The target is a helix-turn-helix domain-containing protein from Serratia: MNTFRCCINQLAKERGITIKQIAQRIGVSRSTAVRMMNSDALSQSGRQMFAIAVGVTLKDINEICRMIDEMEGDFKKGDNHGH

The starting binder is a nanobody: QVQLVQSGGGLVQAGGSLRLSCAASVRRFSFMDLGWYRQAPGKQRELVADISYLGRTNYADSGKGRFTISRDNAKNTVYLQMNRLKPEDTAVYYCHAVNAFNPSQSAWGQGTQVTVSS

Backbone model:
């Protein structure tokens, strides 16, 4: 799963912000916003545009993404550790 | 590896109280949504209460007004305070933790028996 998309999806959901509104705020079509969110190569300036659109800082985005990646190792090694 | 270690169950008289604890060995506890579930023999596991990583709480009707979920991020621990216990509260109680930002990152506690005698 794309970490950036996970981060933006949750932040938007918490704030009641739709993908259409994100697209409007960054100045692109809805389909372009979805493509950008799914990109593994989105630049830091692109990530900054999304941060502004959902009302957080780029630092917040980068911290959340780092947290998701960090915890992947905790769960992945133990295979969801239900056993 | 993520581990959720539960404590605080046992046998109690109807009308009594118990406090369940669940300590998590997860690195980023403050990003976790936490919940308590219960399962009586022959029944499906059901939600009792949850608390989001932002502190928002939600309660199932069966325990509303009697049960209180809380969290202590400094101790990596979630609690369920159960008051005015009834025999129908008898079940194995499980804590659950899930990363608010990635639902596939989740774990269950080992379960603790709560038995309420009439």
């Amino acid at each position: 799963m794309n970490t950036f998309r996970c981060c933006i999806n949750q932040l938007a959901k918490e704030r009641g912000i739709t993908i259409k509104q994100i697209a409007q705020r960054i100045g692109v079509s809805r389909s372009t916003a979805v493509r950008m969110m799914n990109s593994d190569a989105l630049s830091q300036s692109g990530r900054q545009m999304f941060a502004i659109a959902v009302g957080v800082t780029l630092k917040d985005i980068n911290e959340i993404c780092r947290m998701i990646d960090e915890m992947e190792g905790d769960f992945k090694k133990g295979d969801n550790h239900g056993h | 590896q993520v581990q959720l270690v539960q404590s605080g169950g046992g046998l109690v008289q109807a009308g009594g109280s118990l406090r369940l604890s669940c300590a998590a060995s997860v690195r980023r506890f403050s990003f976790m949504d936490l919940g308590w579930y219960r399962q009586a023999p022959g029944k499906q596991r059901e939600l009792v209460a949850d608390i989001s990583y932002l502190g928002r709480t939600n309660y199932a009707d069966s325990g509303k007004g009697r049960f209180t979920i809380s969290r202590d991020n400094a101790k990596n621990t979630v609690y369920l305070q159960m008051n005015r216990l009834k025999p129908e509260d008898t079940a194995v109680y499980y804590c659950h933790a899930v990363n608010a930002f990635n639902p596939s990152q989740s774990a269950w506690g080992q379960g603790t028996q709560v038995t309420v005698s009439s």

The site is a mostly helical surface of the target, made of a stretch around Q10, L11 and E14 and another from I64 to F75, followed by a loop. Its greasy side chains, including M67, I68 and M71, are bordered by the acidic E14, E70 and D74. All three of the nanobody's binding loops, CDR1, CDR2 and CDR3, reach it. Residues are numbered sequentially along each chain, not by an antibody scheme. Every structure and outcome here is a computational prediction about the interface, not a measurement.

The first trial is Q105D, in CDR3. The glutamine hydrogen-bonds to the backbone of the target's I68 and rests against M71 and F75. Predicted binding is far weaker, and the variant cannot be placed reliably on the target. Aspartate is shorter, cannot donate a hydrogen bond and brings charge to a greasy patch, any of which could explain it.

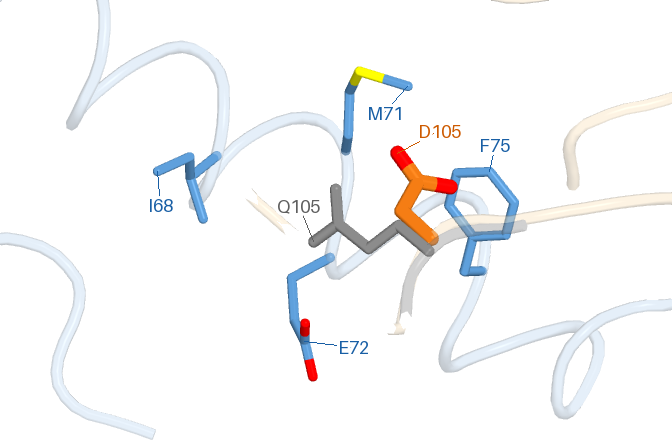
Q105D overlaid on the earlier pose near the target's I68, M71 and F75, with the old side chain gray, the new one orange and target residues blue. Each close-up shows one of several predicted models, with close polar atoms joined by dashes; a bond that most other predictions lack is treated as absent in the text.

S104D changes the neighboring serine, which has no consistent contact with the target. The prediction comes out about level. The aspartate finds no partner either, which probably explains why the charge is tolerated here.

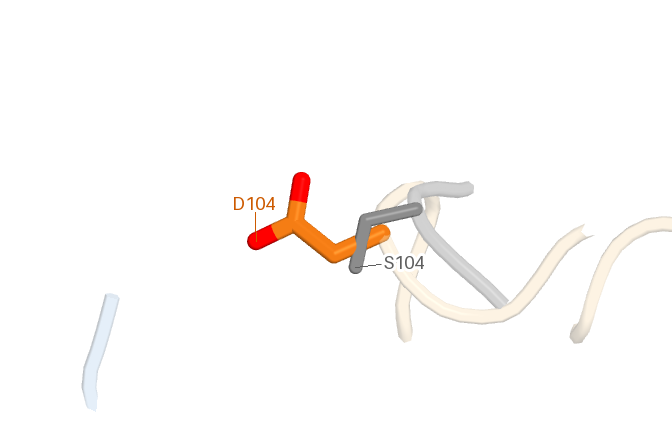
S104D, with no target residue close enough to draw.

Next come A100Y and S106R together, in CDR3. The alanine only grazes the target's Q10, and the serine its F75. The pair scores far below the starting design, with no dependable binding pose. Both changes add bulk that may not fit, but their effects cannot be separated.

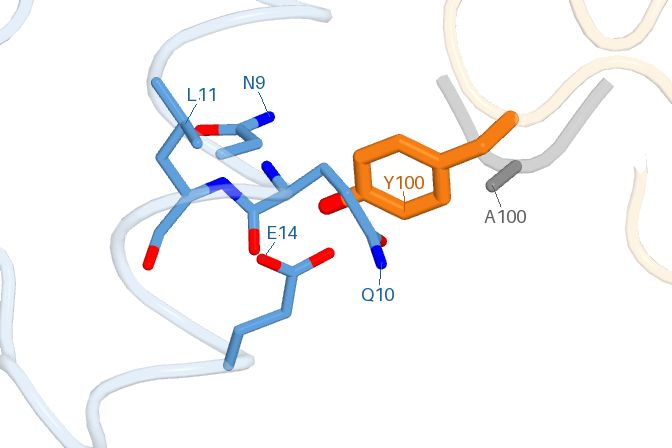
A100Y overlaid on the earlier pose near the target's Q10, L11 and E14.

In CDR1, R27W replaces an arginine that forms a salt bridge with the target's D74 and hydrogen-bonds to the backbone of E70. It comes out far behind in the prediction, and its placement is uncertain. Tryptophan has no positive charge to offer this acidic edge, a likely cause.

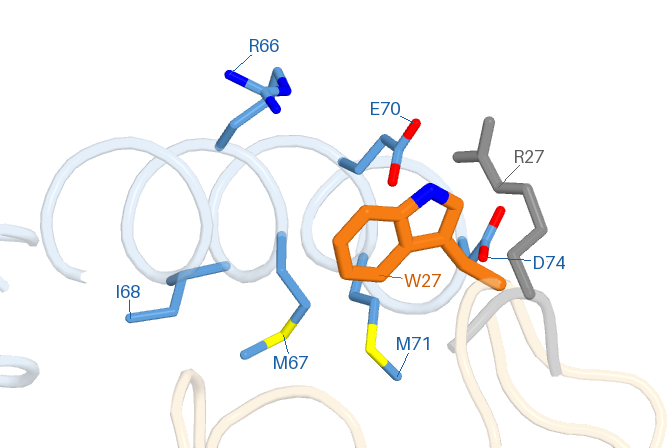
R27W overlaid on the earlier pose near the target's E70, M71 and D74.

N102S shortens a CDR3 residue lying against the target's I68. Predicted binding is stronger, and this becomes the best design so far. Serine keeps the I68 contact, while the binder's R28 now also lies against the target's E70. The smaller side chain may let the loop settle more comfortably, though the contacts say little about why.

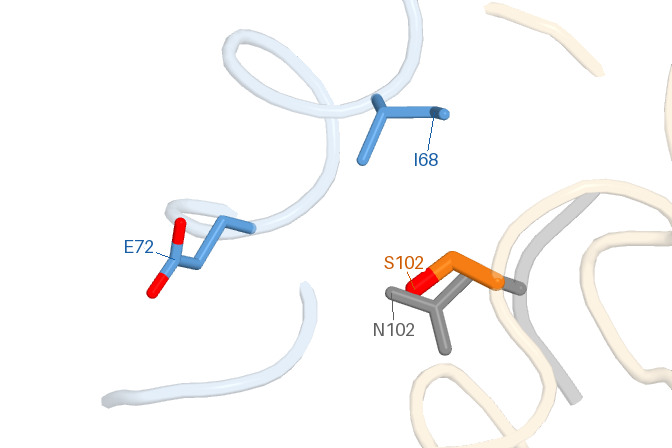
N102S beside the target's I68 and E72.

F101N and Q105G then alter two CDR3 residues. The phenylalanine nestles among the target's Q10, L11, I64, M67 and I68, and the glutamine bonds to the I68 backbone. The variant scores far below the best design so far and has no trustworthy pose. Removing a well-surrounded ring and a hydrogen-bonding side chain could each be costly.

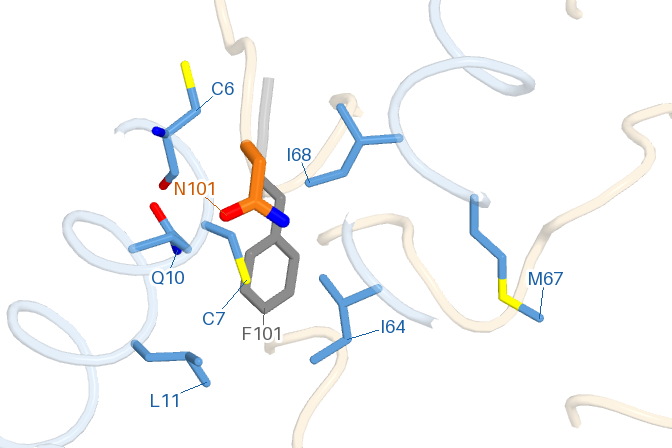
F101N among the target's Q10, L11, I64, M67 and I68.

N99F puts a ring in place of a CDR3 asparagine that touches the target's M67. Predicted binding is much weaker, with no clear position for the binder. The surroundings are greasy, but may be too cramped for phenylalanine.

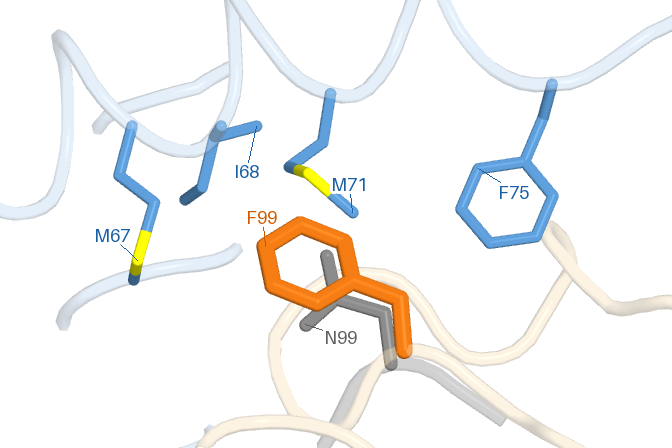
N99F near the target's M67, I68 and M71.

Q105I makes the glutamine beside the target's I68, M71 and F75 hydrophobic. It falls far behind in the prediction, and the modelled complex is unreliable. Like aspartate, isoleucine cannot donate the hydrogen bond to I68, which suggests that the earlier loss involved more than charge.

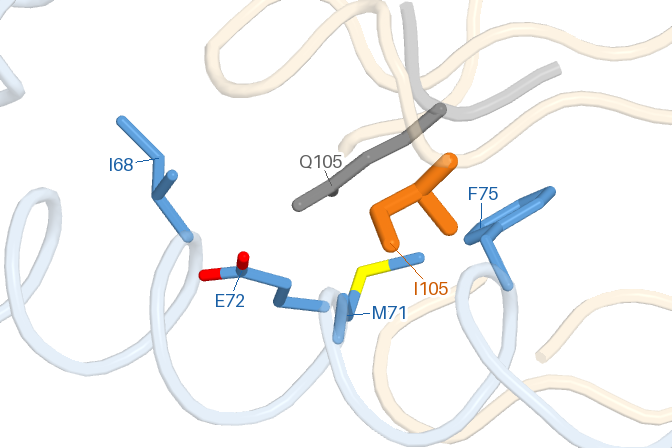
Q105I overlaid on the earlier pose near the target's I68, M71 and F75.

S102D swaps the new serine, which leans on the target's I68, for an acid. It scores far below the best design so far, without a convincing pose. A negative charge probably sits badly against isoleucine, with the target's E72 also in the vicinity.

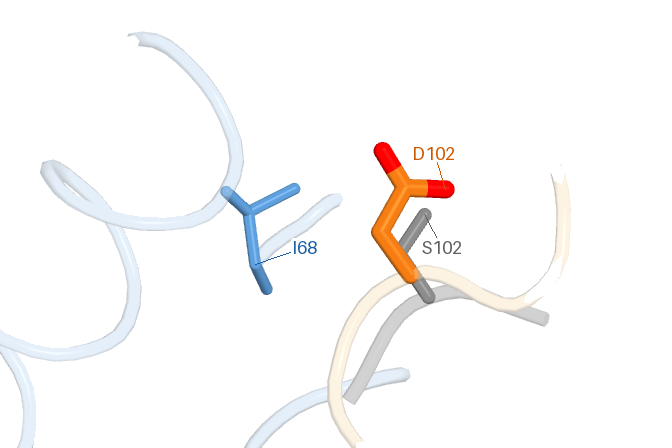
S102D overlaid on the earlier pose beside the target's I68.

Another trial pairs S102D, beside the target's I68, with Y53M in CDR2, where the tyrosine lies against and hydrogen-bonds to the target's E14. Predicted binding is far weaker and the arrangement is again uncertain. S102D does that alone, so little is learned about methionine.

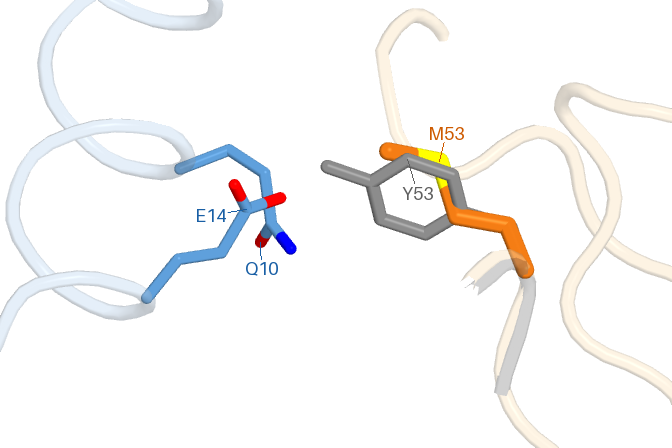
Y53M overlaid on the earlier pose near the target's Q10 and E14.

F31M replaces a CDR1 ring that rests on the target's M67. The variant comes out far behind in the prediction, with no reliable fit to the site. Methionine is also hydrophobic, so the particular shape of phenylalanine may matter.

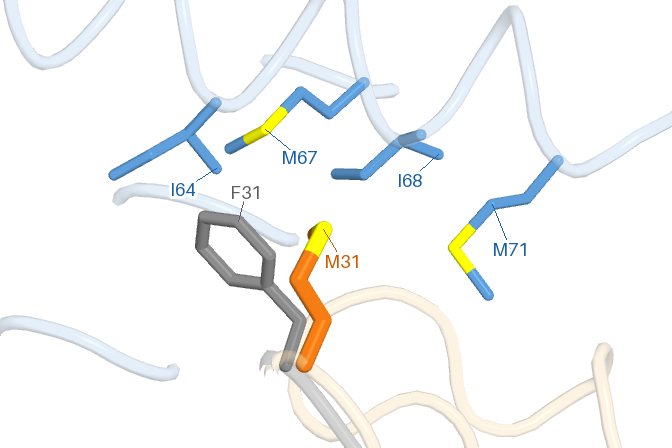
F31M near the target's I64, M67, I68 and M71.

F31W and S102V enlarge the residues touching the target's M67 and I68, respectively. Together they score far below the best design so far, and the pose is in doubt. Crowding is plausible at either spot.

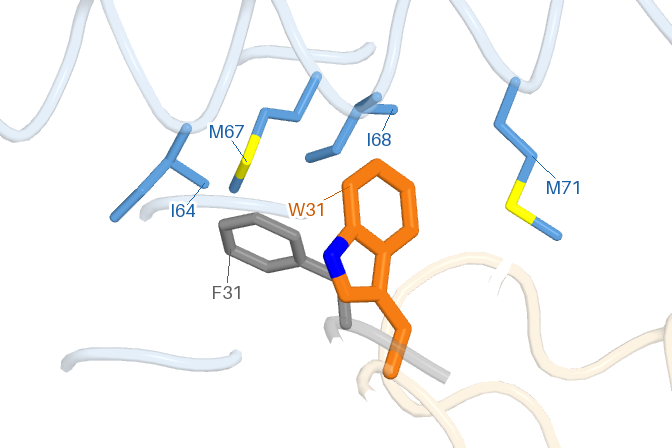
F31W near the target's I64, M67, I68 and M71.

R28H arrives with P103K. The CDR1 arginine lies along the target's M67, E70 and M71 and forms a salt bridge with E70, while the CDR3 proline makes no regular contact. This pair comes out ahead in the prediction, and both changes are carried forward with S102. Histidine keeps the methionine contacts and trades the salt bridge for a hydrogen bond to E70, and lysine just brushes the target's Q10. A compact polar ring may suit this border of greasy and acidic surface, but either change could be responsible.

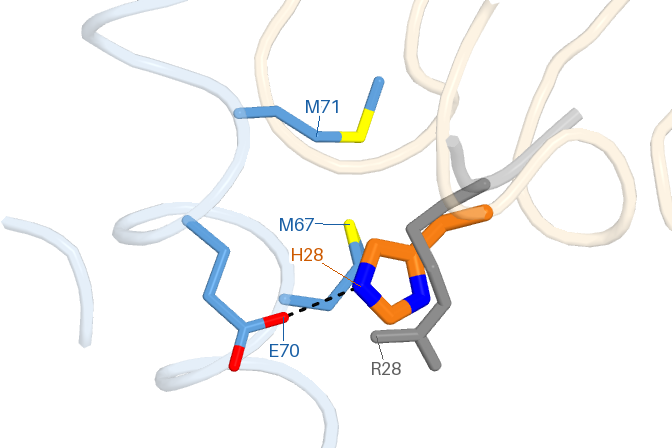
R28H beside the target's M67, E70 and M71.

Q105F tries a ring where glutamine meets the target's M71, F75 and I68 backbone. Predicted binding is far weaker than for the new best design. The ring touches the target's F75 and K76 but leaves M71 and I68, and the binder's R27 loses its own backbone bond to E70. Aromatic contact apparently cannot replace the glutamine's anchoring.

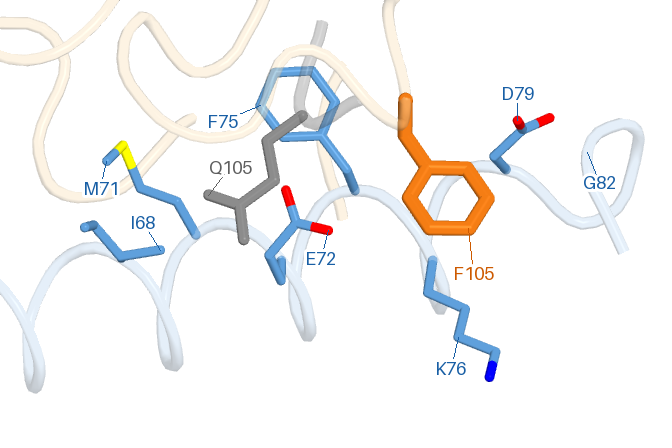
Q105F near the target's I68, M71, F75 and K76.

N99F, at the asparagine touching the target's M67, is tried again on the updated design. It scores far below the best design so far. The ring reaches the target's M67, I68 and M71, but the binder's M32 comes off M71, S102 off I68 and V26 off F75. It seems to gain its contacts at other residues' expense.

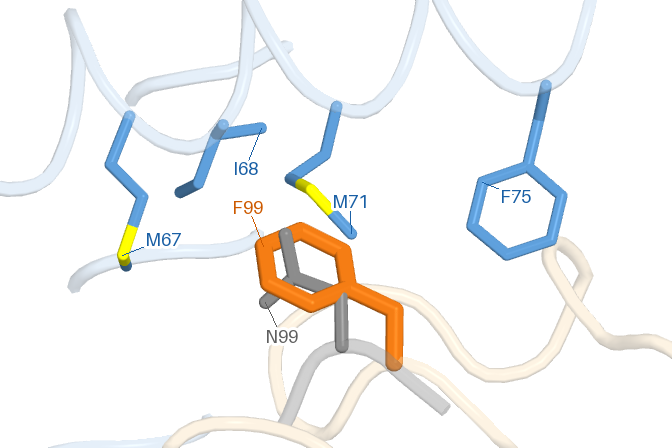
N99F against the target's M67, I68 and M71.

Q105Y offers a ring with a hydroxyl in place of the glutamine bonded to the target's I68. It comes out behind in the prediction, though by less than phenylalanine. Tyrosine lies against the target's F75, K76 and H81, while the binder's N99 and S102 lose their contacts. The hydroxyl does not restore the I68 bond, probably because it is held in the wrong place.

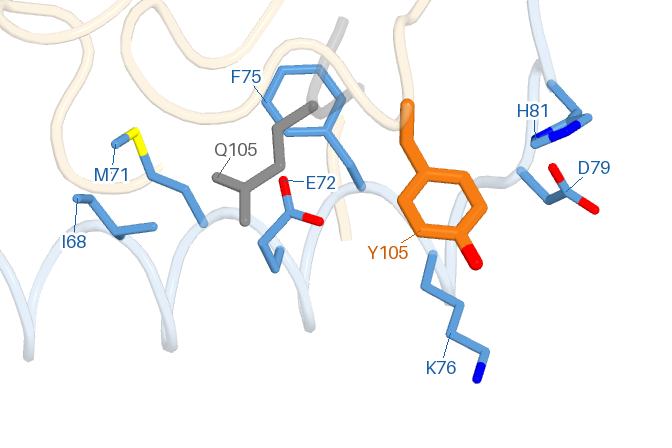
Q105Y near the target's I68, F75, K76 and H81.

F31W, this time without S102V, enlarges the ring on the target's M67. Predicted binding is much weaker. Tryptophan touches both M67 and M71, but the binder's N99 moves off M67, V26 leaves F75, and R27 loses its backbone bond to E70. Taken with F31M, this suggests a space fitted closely to phenylalanine.

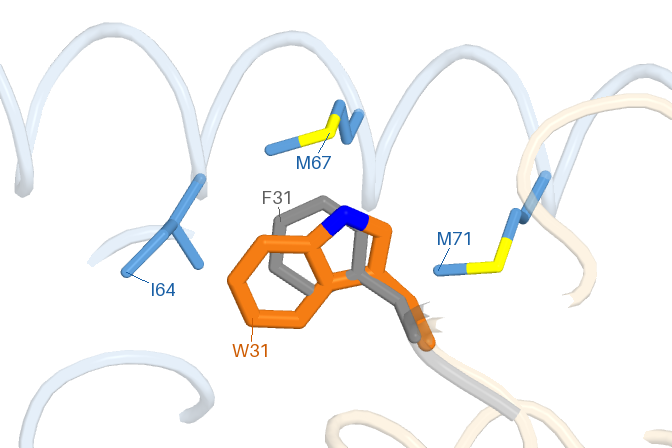
F31W against the target's M67 and M71.

Y53N shortens the CDR2 tyrosine that lies against and bonds to the target's E14. It scores far below the best design so far. The asparagine hydrogen-bonds to the target's Q10 instead, the binder shifts, and its F101 loses touch with the target's L11. Tyrosine's reach to E14 may help hold the whole binder in register.

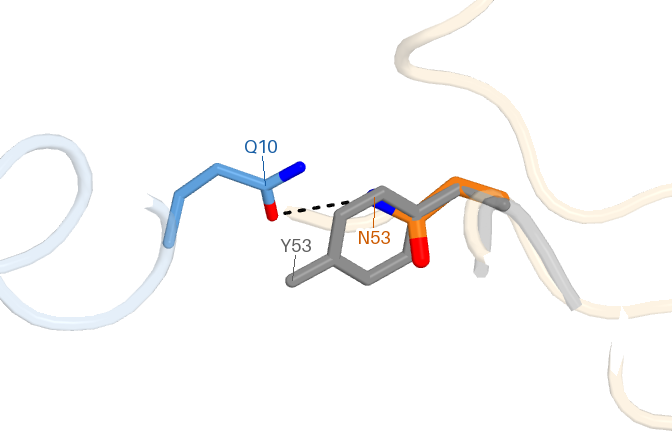
Y53N near the target's Q10, with the old binder overlaid on the new pose.

S102N and S106D restore the asparagine beside the target's I68 and put an acid where serine skims F75 and N80. The pair comes out behind in the prediction. Asparagine still touches I68, and aspartate only grazes F75. This fits the earlier preference for serine at 102, although S106D may contribute.

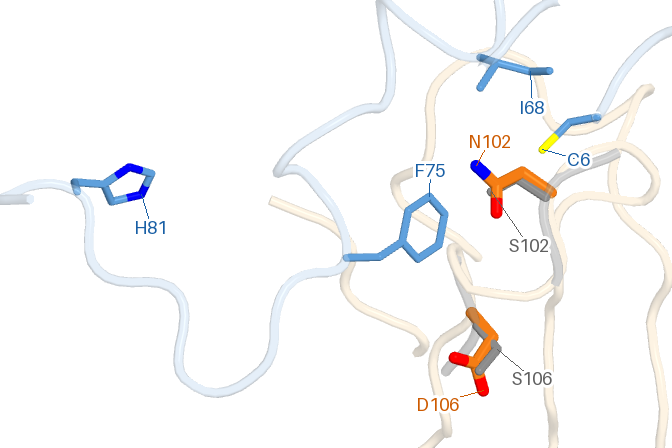
S102N and S106D near the target's I68, F75 and H81.

The best design overall carries R28H, N102S and P103K. Its interface is modelled with confidence, and its predicted binding is far stronger than the start's: QVQLVQSGGGLVQAGGSLRLSCAASVRHFSFMDLGWYRQAPGKQRELVADISYLGRTNYADSGKGRFTISRDNAKNTVYLQMNRLKPEDTAVYYCHAVNAFSKSQSAWGQGTQVTVSS

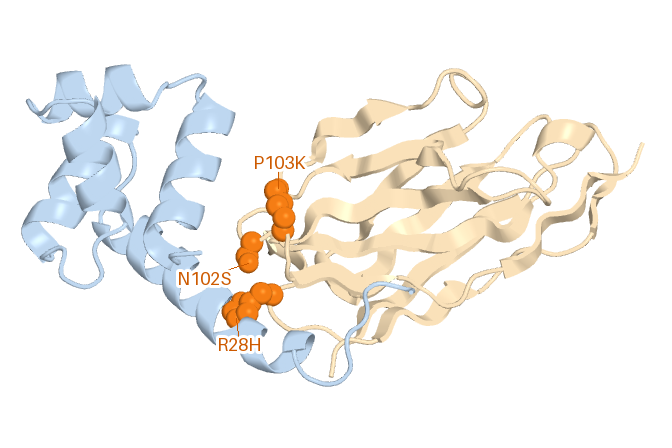
The final complex, with the target pale blue, the binder pale orange and the changed side chains as orange spheres.

For this target, the predictions favor a close hydrophobic fit with well-placed polar anchors. The binder's F101 sits among the target's L11, I64, M67 and I68, though it was never changed alone, and position 31 prefers phenylalanine over M67. Glutamine at 105 beats every replacement tried, probably by reaching the target's I68 backbone while covering M71 and F75. Along the acidic border, the favored residues are arginine at 27 for the target's D74 and tyrosine at 53 for its E14. Histidine at 28 serves the target's E70, with its benefit tested only alongside K103.

Beside the greasy patch, the predictions favor modest, uncharged side chains: asparagine at 99 and serine at 102. They disfavor acids at 102 and 105, and larger rings at 31, 99 and 105, whose new contacts come with the loss of existing ones.